Reading a mixed surface: antibody changes against a lipocalin-like protein

The target is a lipocalin-like protein from Bacteroidota, and its site poses a two-sided problem. Greasy and aromatic side chains ask for shape and burial, while several acids beside them ask for positive charge or hydrogen bonds. A binder has to serve both at once. Our binder is an antibody Fv, with chains VH and VL, numbered sequentially along each chain.

Every structure here is predicted, and every effect comes from comparing interface scores computed by a structure prediction model; nothing was measured.

Target sequence: MKILPFVLVLFLFVSCHSKNDITGNWMMHQVLQSGQDVTADHNPHGDRYIIFKADSTFESGGQPFGKNTGKYSYNATEGTLFLDSDTGPEDNSHWKVTLTKDTMHWQGYGSDWADAFEIINVRE
Starting Fv, our first template: VH: EVQLVQSGAEVKKPGESLRISCKGSGYKFSRHLITWVRQMPGKGLEWMGRINIDDSYTNYSPSFQGHVTISADKSISTAYLQWSSLKASDTAMYYCARGLVFDPLYLDYWGQGTLVTVSS VL: DIQMTQSPSSLSASVGDRVTITCRASQSVGINLNWYQQKPGKAPKLLIYAASRLQSGVPSRFSGSGSGTDFTLTISSLQPEDFATYYCQQSKDFDNWTFGQGTKVEIK

Backbone model:
Amino acid sequence: MKILPFVLVLFLFVSCHSKNDITGNWMMHQVLQSGQDVTADHNPHGDRYIIFKADSTFESGGQPFGKNTGKYSYNATEGTLFLDSDTGPEDNSHWKVTLTKDTMHWQGYGSDWADAFEIINVRE
Amino acid sequence: EVQLVQSGAEVKKPGESLRISCKGSGYKFSRHLITWVRQMPGKGLEWMGRINIDDSYTNYSPSFQGHVTISADKSISTAYLQWSSLKASDTAMYYCARGLVFDPLYLDYWGQGTLVTVSS
Amino acid sequence: DIQMTQSPSSLSASVGDRVTITCRASQSVGINLNWYQQKPGKAPKLLIYAASRLQSGVPSRFSGSGSGTDFTLTISSLQPEDFATYYCQQSKDFDNWTFGQGTKVEIK
């Protein structure tokens, strides 16, 4: 009886994602580029998404843009994310990530196109 | 590296059909949008339209809707621009170009161009 | 239709000069404004995207500025290889991209 209530409480909280776990489905909530809010240009239909899978693969998409797939590397301690795109090295990106339970903030960095972007993703 | 290689120059007469090609290499062609751009002799650049290679969905400039057909064969990494009946006013240089999958709002790689000459 | 008007249509300048080309949109395009360089007999080349972002491999003497309707491409110190025509292009209207008419830069 006493152990069963603790197991039930623990089981309920185990179903929540930790802030070190980015796996799951995320929706693009807000996009800044060079300080400008460009959400309407990068998510015009409100359906732009990214999925992180446990096998270290990702998929992103949303109309009218093409689907992006590949491998990812996430370091929760450093808050760094690398997207290694199947579409070629020009589509690769590096992100500084601040993760809360249901929100992931991305700041692009490095010498590629991504360093102008700041993205707010929300867990679906 | 990333390359877009277009078919060679064409000399045609009015009323003839024509299909020119744009072949991609060095990247996963089927995931990118391909854009066609016209440049008439001595004139500027004109956006003609684009194709999503993955599902063949096309968008045309209002100025080119119904005048050309944009298509692709993703099995051979090739996009096409086609006329059913050429006019002398179709004499121009035609470029294909692409953007990034994540950020396709600019054209970072261009084909070398295909010169089409339509004359009696 | 978003009309893009460049000024001037052509210019002549000496090596080392500061060159400024302007582009005006008929309605706001936010920062969705790109600049391309086209040398005679060559395909266009991307210089600037998102109004002010320098494309990889483009010399730092090129810069872009502006937002909304008024945009500027600047060449801080003109070089002999900068003889070309320059085009602005808006990508705000995804279904009807438009280019400016071009600015031809001639080097004396």

In the starting model, VH CDR-H3 lies across target F65, E90, D91 and W113, VH CDR-H1 reaches D86 and T87, and VL meets D41, Q36 and F65.

1. The first mutant carries VH L105F, in CDR-H3. Predicted affinity decreases sharply, and the template stays. L105 rests on target H42 and F65; with phenylalanine, the model no longer places the binder confidently. Those contacts alone don't explain why, since an aromatic ring could plausibly suit both neighbors.

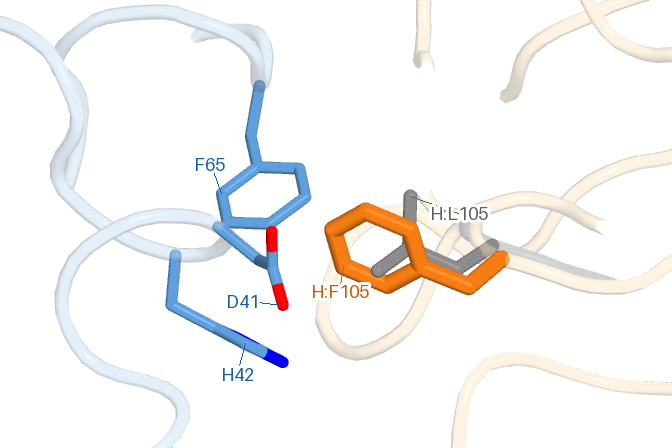
VH L105F with target residues D41, H42 and F65; the old side chain is gray, the new one orange and the target blue. Throughout, dashed lines are the polar contacts of just the one model drawn; the text goes by what most predictions agree on, which may be fewer bonds.

2. Next come two changes together, VH K28H in CDR-H1 and VH L100I in CDR-H3. This mutant is far inferior by the score, so neither is kept. K28 sits by target D86 and T87, and L100 touches E90, D91 and W113. Both lose a confident placement. Weaker positive charge at 28 may contribute, but the pair cannot be separated.

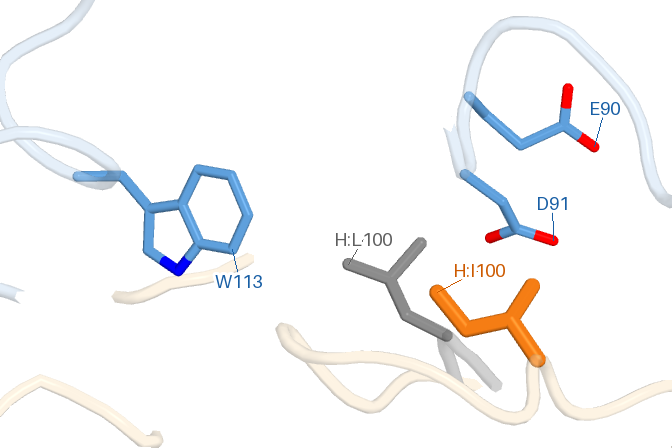
VH L100I beside target residues E90, D91 and W113.

3. Here the change is VH R31Q, in CDR-H1. Predicted affinity increases, and Q31 joins the template. R31 bonds to target T69 and touches T87. Q31 keeps both contacts and adds a side-chain hydrogen bond to the backbone of K67. A likely reason is charge: neutral glutamine can sit near K67 without the repulsion arginine would feel.

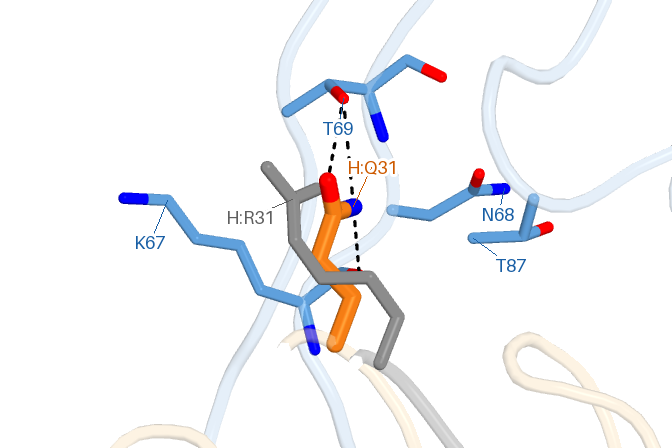
VH R31Q with target residues K67, N68, T69 and T87.

4. We turn to the light chain, with VL Y49R, a framework position. By the score the mutant is far inferior, and Y49 remains. The tyrosine lies against target W113 and hydrogen-bonds to the backbone of D112 and W113. Arginine keeps only the D112 bond. Loss of the aromatic contact with W113 probably hurts, and VH F102 also loses M28 and F117.

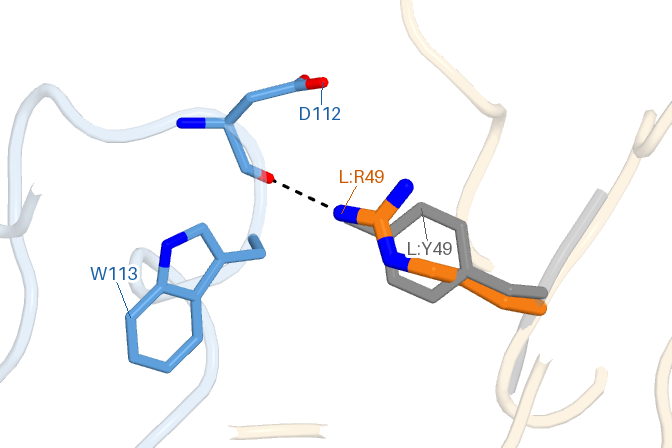
VL Y49R with target residues D112 and W113.

5. This mutant combines VH K28Y and VH F102L. Predicted affinity falls steeply; the template is unchanged. K28 had a salt bridge with target D86, and Y28 retains only T87. F102 had touched M28, W113, F117 and I119, with its backbone bonded to R48, whereas L102 keeps W113 alone. Lost charge and lost aromatic bulk are both plausible causes, and this mutant can't apportion them.

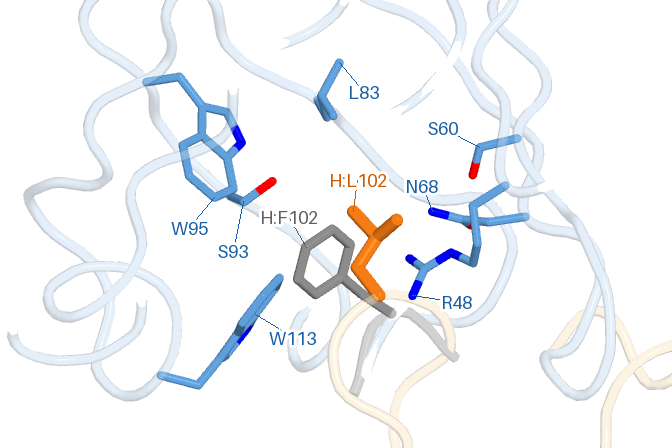
VH F102L, drawn with target residues including R48, N68 and W113.

6. Now VH Y109T, at the end of CDR-H3, is paired with VL I31H in CDR-L1. The mutant is inferior by the score, and both changes are dropped. Y109 contacts and hydrogen-bonds to target E90; T109 has no steady partner. I31 covers Q33, Q36 and V38, while H31 holds only Q36, now through a hydrogen bond. Smaller size at 109 may explain part of the loss.

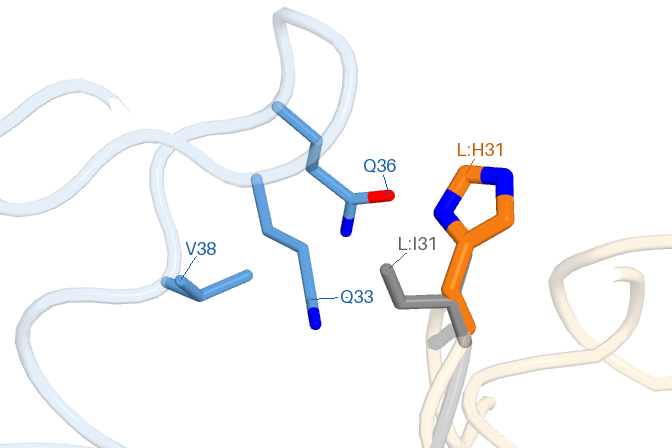
VL I31H with target residues Q33, Q36 and V38.

7. Two further VH changes arrive together, H32Y in CDR-H1 and D103L in CDR-H3. Predicted affinity drops a long way, so the template stands. H32 rests on target T87, and D103 touches H42 and F117. Neither replacement is confidently placed. The contacts don't tell us which change is responsible, or why.

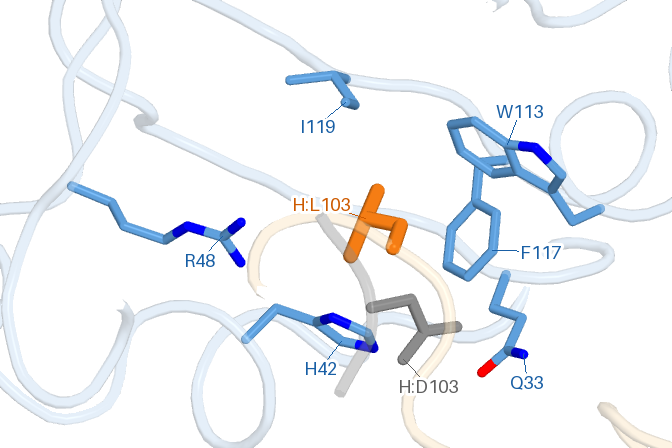
VH D103L near target residues H42, W113 and F117.

8. In this mutant VH D54L, in CDR-H2, accompanies VH F102L. It is far inferior by the score and is set aside. D54 only brushes target K67, so its contact was slight to begin with. F102 has the broad hydrophobic contacts described earlier, and the model finds no dependable position for L102. Reduced aromatic bulk may again matter, though D54L clouds the reading.

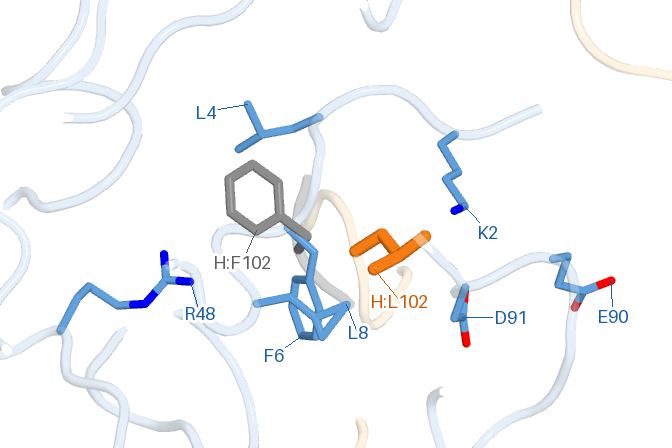
VH F102L, with target residues including R48, E90 and D91.

9. Consider VH Y109H together with VL G30Y, in CDR-L1. Predicted affinity is essentially unchanged, and the template is retained. H109 keeps both the contact and the hydrogen bond to target E90. Y30 gains Q36, D37 and V38, where glycine had barely reached Q36. Elsewhere, Q31 loses its bond to the K67 backbone and VL I31 loses Q33, so gains and losses may offset.

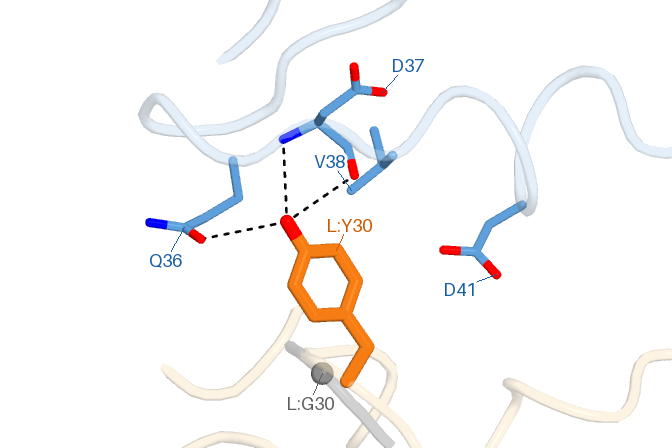
VL G30Y with target residues Q36, D37, V38 and D41.

10. A single change follows, VH K28P. Predicted affinity decreases strongly, and lysine stays. K28 contacts target T87 and D86, the latter with a salt bridge. Proline has no charge to offer D86, which is a probable reason for the loss; the model gives no confident placement.

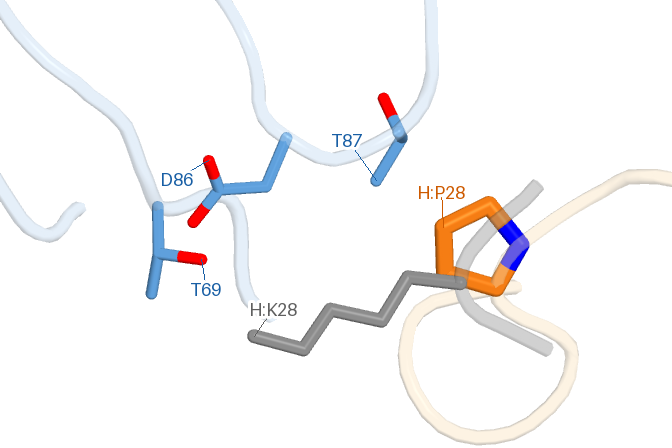
VH K28P with target residues T69, D86 and T87.

11. Neighboring positions in CDR-H3 change at once: VH L100V and VH V101Q. By the score, this mutant is far inferior to the template, which we keep. L100 covers target E90, D91 and W113. V101 touches G66, N68, T87 and D91, with a backbone bond to D91. All of this loses confident placement. Polar glutamine may fit poorly where valine sat, but L100V is an equal suspect.

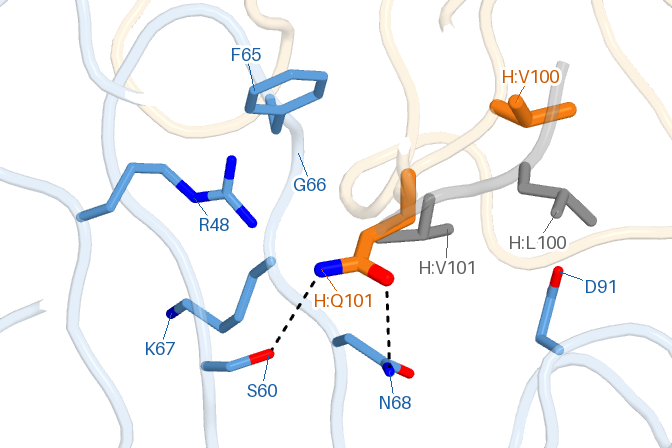
VH L100V and V101Q, with target residues including G66, N68 and D91.

12. VH F102N is tested with VL F94Y, in CDR-L3. The mutant is inferior by the score, and neither change is carried forward. N102 finds polar partners in target N68 and D91 but gives up M28, F117 and I119. Y94 keeps P64 and loses F65. The new hydrogen bonds apparently don't repay the lost hydrophobic contact.

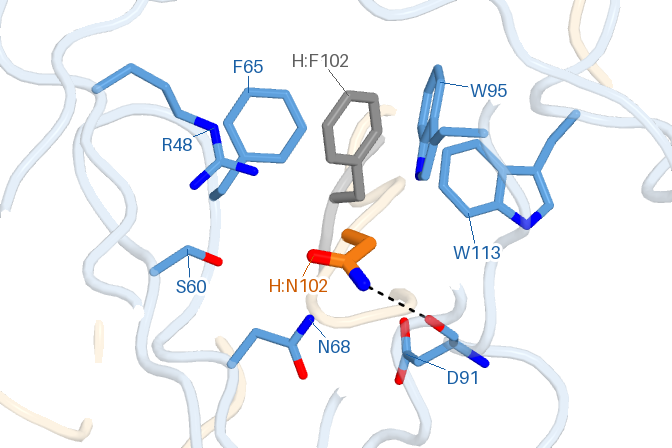
VH F102N, with target residues including N68, D91 and W113.

13. The pair here is VH D55N, in CDR-H2, and VH V101L. Predicted affinity increases, and both enter the template. L101 retains all of valine's contacts, including the backbone bond to target D91, and adds K67. N55 gives up a hydrogen bond to Q63. The larger hydrophobic side chain at 101 may help, but D55N came with it, so the credit remains shared.

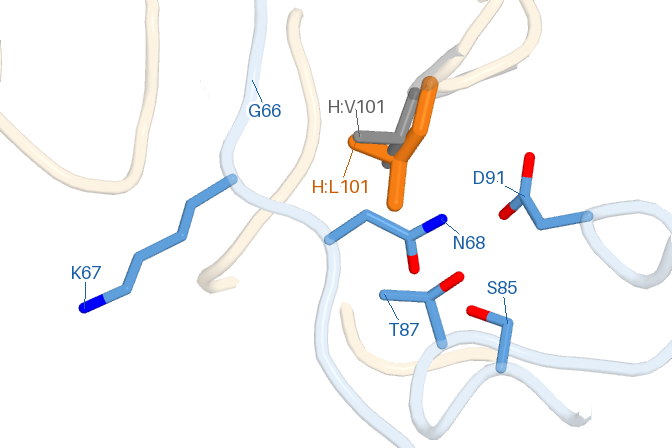
VH V101L with target residues G66, K67, N68, S85, T87 and D91.

14. VH F102W comes with VL A50S, in CDR-L2. Predicted affinity decreases greatly, and the template keeps F102 and A50. F102 touches target M28, R48, W113, F117 and I119; A50 barely meets Q33. Tryptophan may simply be too large for the space phenylalanine fills, although the mutant has no confident pose to confirm it.

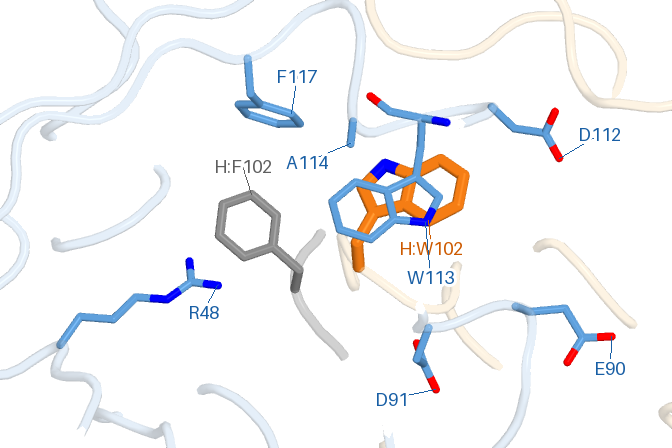
VH F102W, laid onto the earlier design's pose, with target residues including R48, W113 and F117.

15. VH L105F returns, this time with VH D108L and on the current template. The mutant is superior by the score, and both changes are adopted. F105 now reaches target D41, H42 and F65, where L105 held only H42. Position 108 has no steady target contact before or after. More aromatic surface may help at 105, but why it fails alone on the first template is unresolved: both D108L and the earlier changes differ.

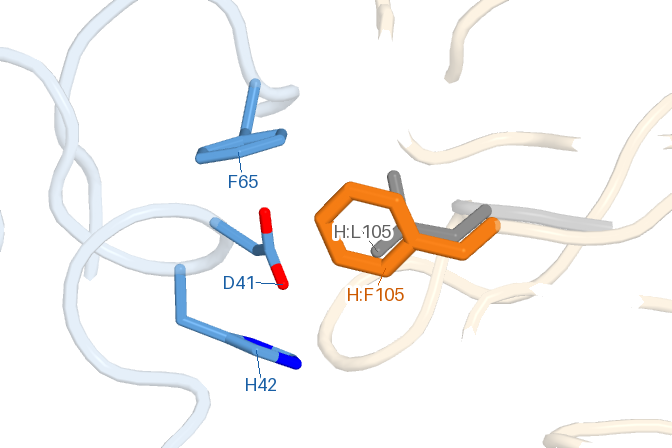
VH L105F with target residues D41, H42 and F65.

The last mutant is the overall best, with VH R31Q, D55N, V101L, L105F and D108L, and its predicted affinity is far above the start's.

Final Fv: VH: EVQLVQSGAEVKKPGESLRISCKGSGYKFSQHLITWVRQMPGKGLEWMGRINIDNSYTNYSPSFQGHVTISADKSISTAYLQWSSLKASDTAMYYCARGLLFDPFYLLYWGQGTLVTVSS VL: DIQMTQSPSSLSASVGDRVTITCRASQSVGINLNWYQQKPGKAPKLLIYAASRLQSGVPSRFSGSGSGTDFTLTISSLQPEDFATYYCQQSKDFDNWTFGQGTKVEIK

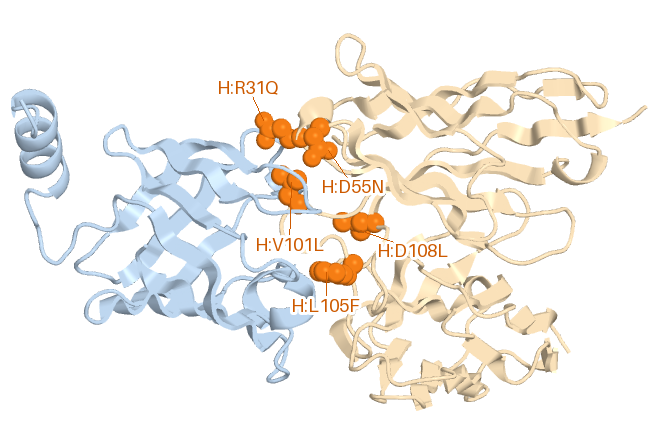
The whole final complex, with the target pale blue, the binder pale orange and side chains that differ from the start as orange spheres.

What does this target want from a binder? The predictions favor a hydrophobic CDR-H3 core. Position 102 wants phenylalanine: leucine, asparagine and tryptophan all scored lower, though always with a partner change. Leucine is favored at 100, where isoleucine and valine came in losing pairs, and at 101, where it won alongside D55N. Phenylalanine at 105 is favored only in the later context, with D108L.

Around that core, polarity should match the neighbor. Lysine suits 28, near D86 and T87; proline failed there alone, histidine and tyrosine in pairs. Glutamine at 31 serves K67 and T69. Position 109 seems to need a side chain that reaches E90, as tyrosine and histidine do. On VL, tyrosine is preferred over arginine at 49, while N32 and K92 address D41 but were never varied.

The things to avoid are trimming or overfilling position 102, removing the charge at 28, and assuming that a change judged in one template will behave the same in another.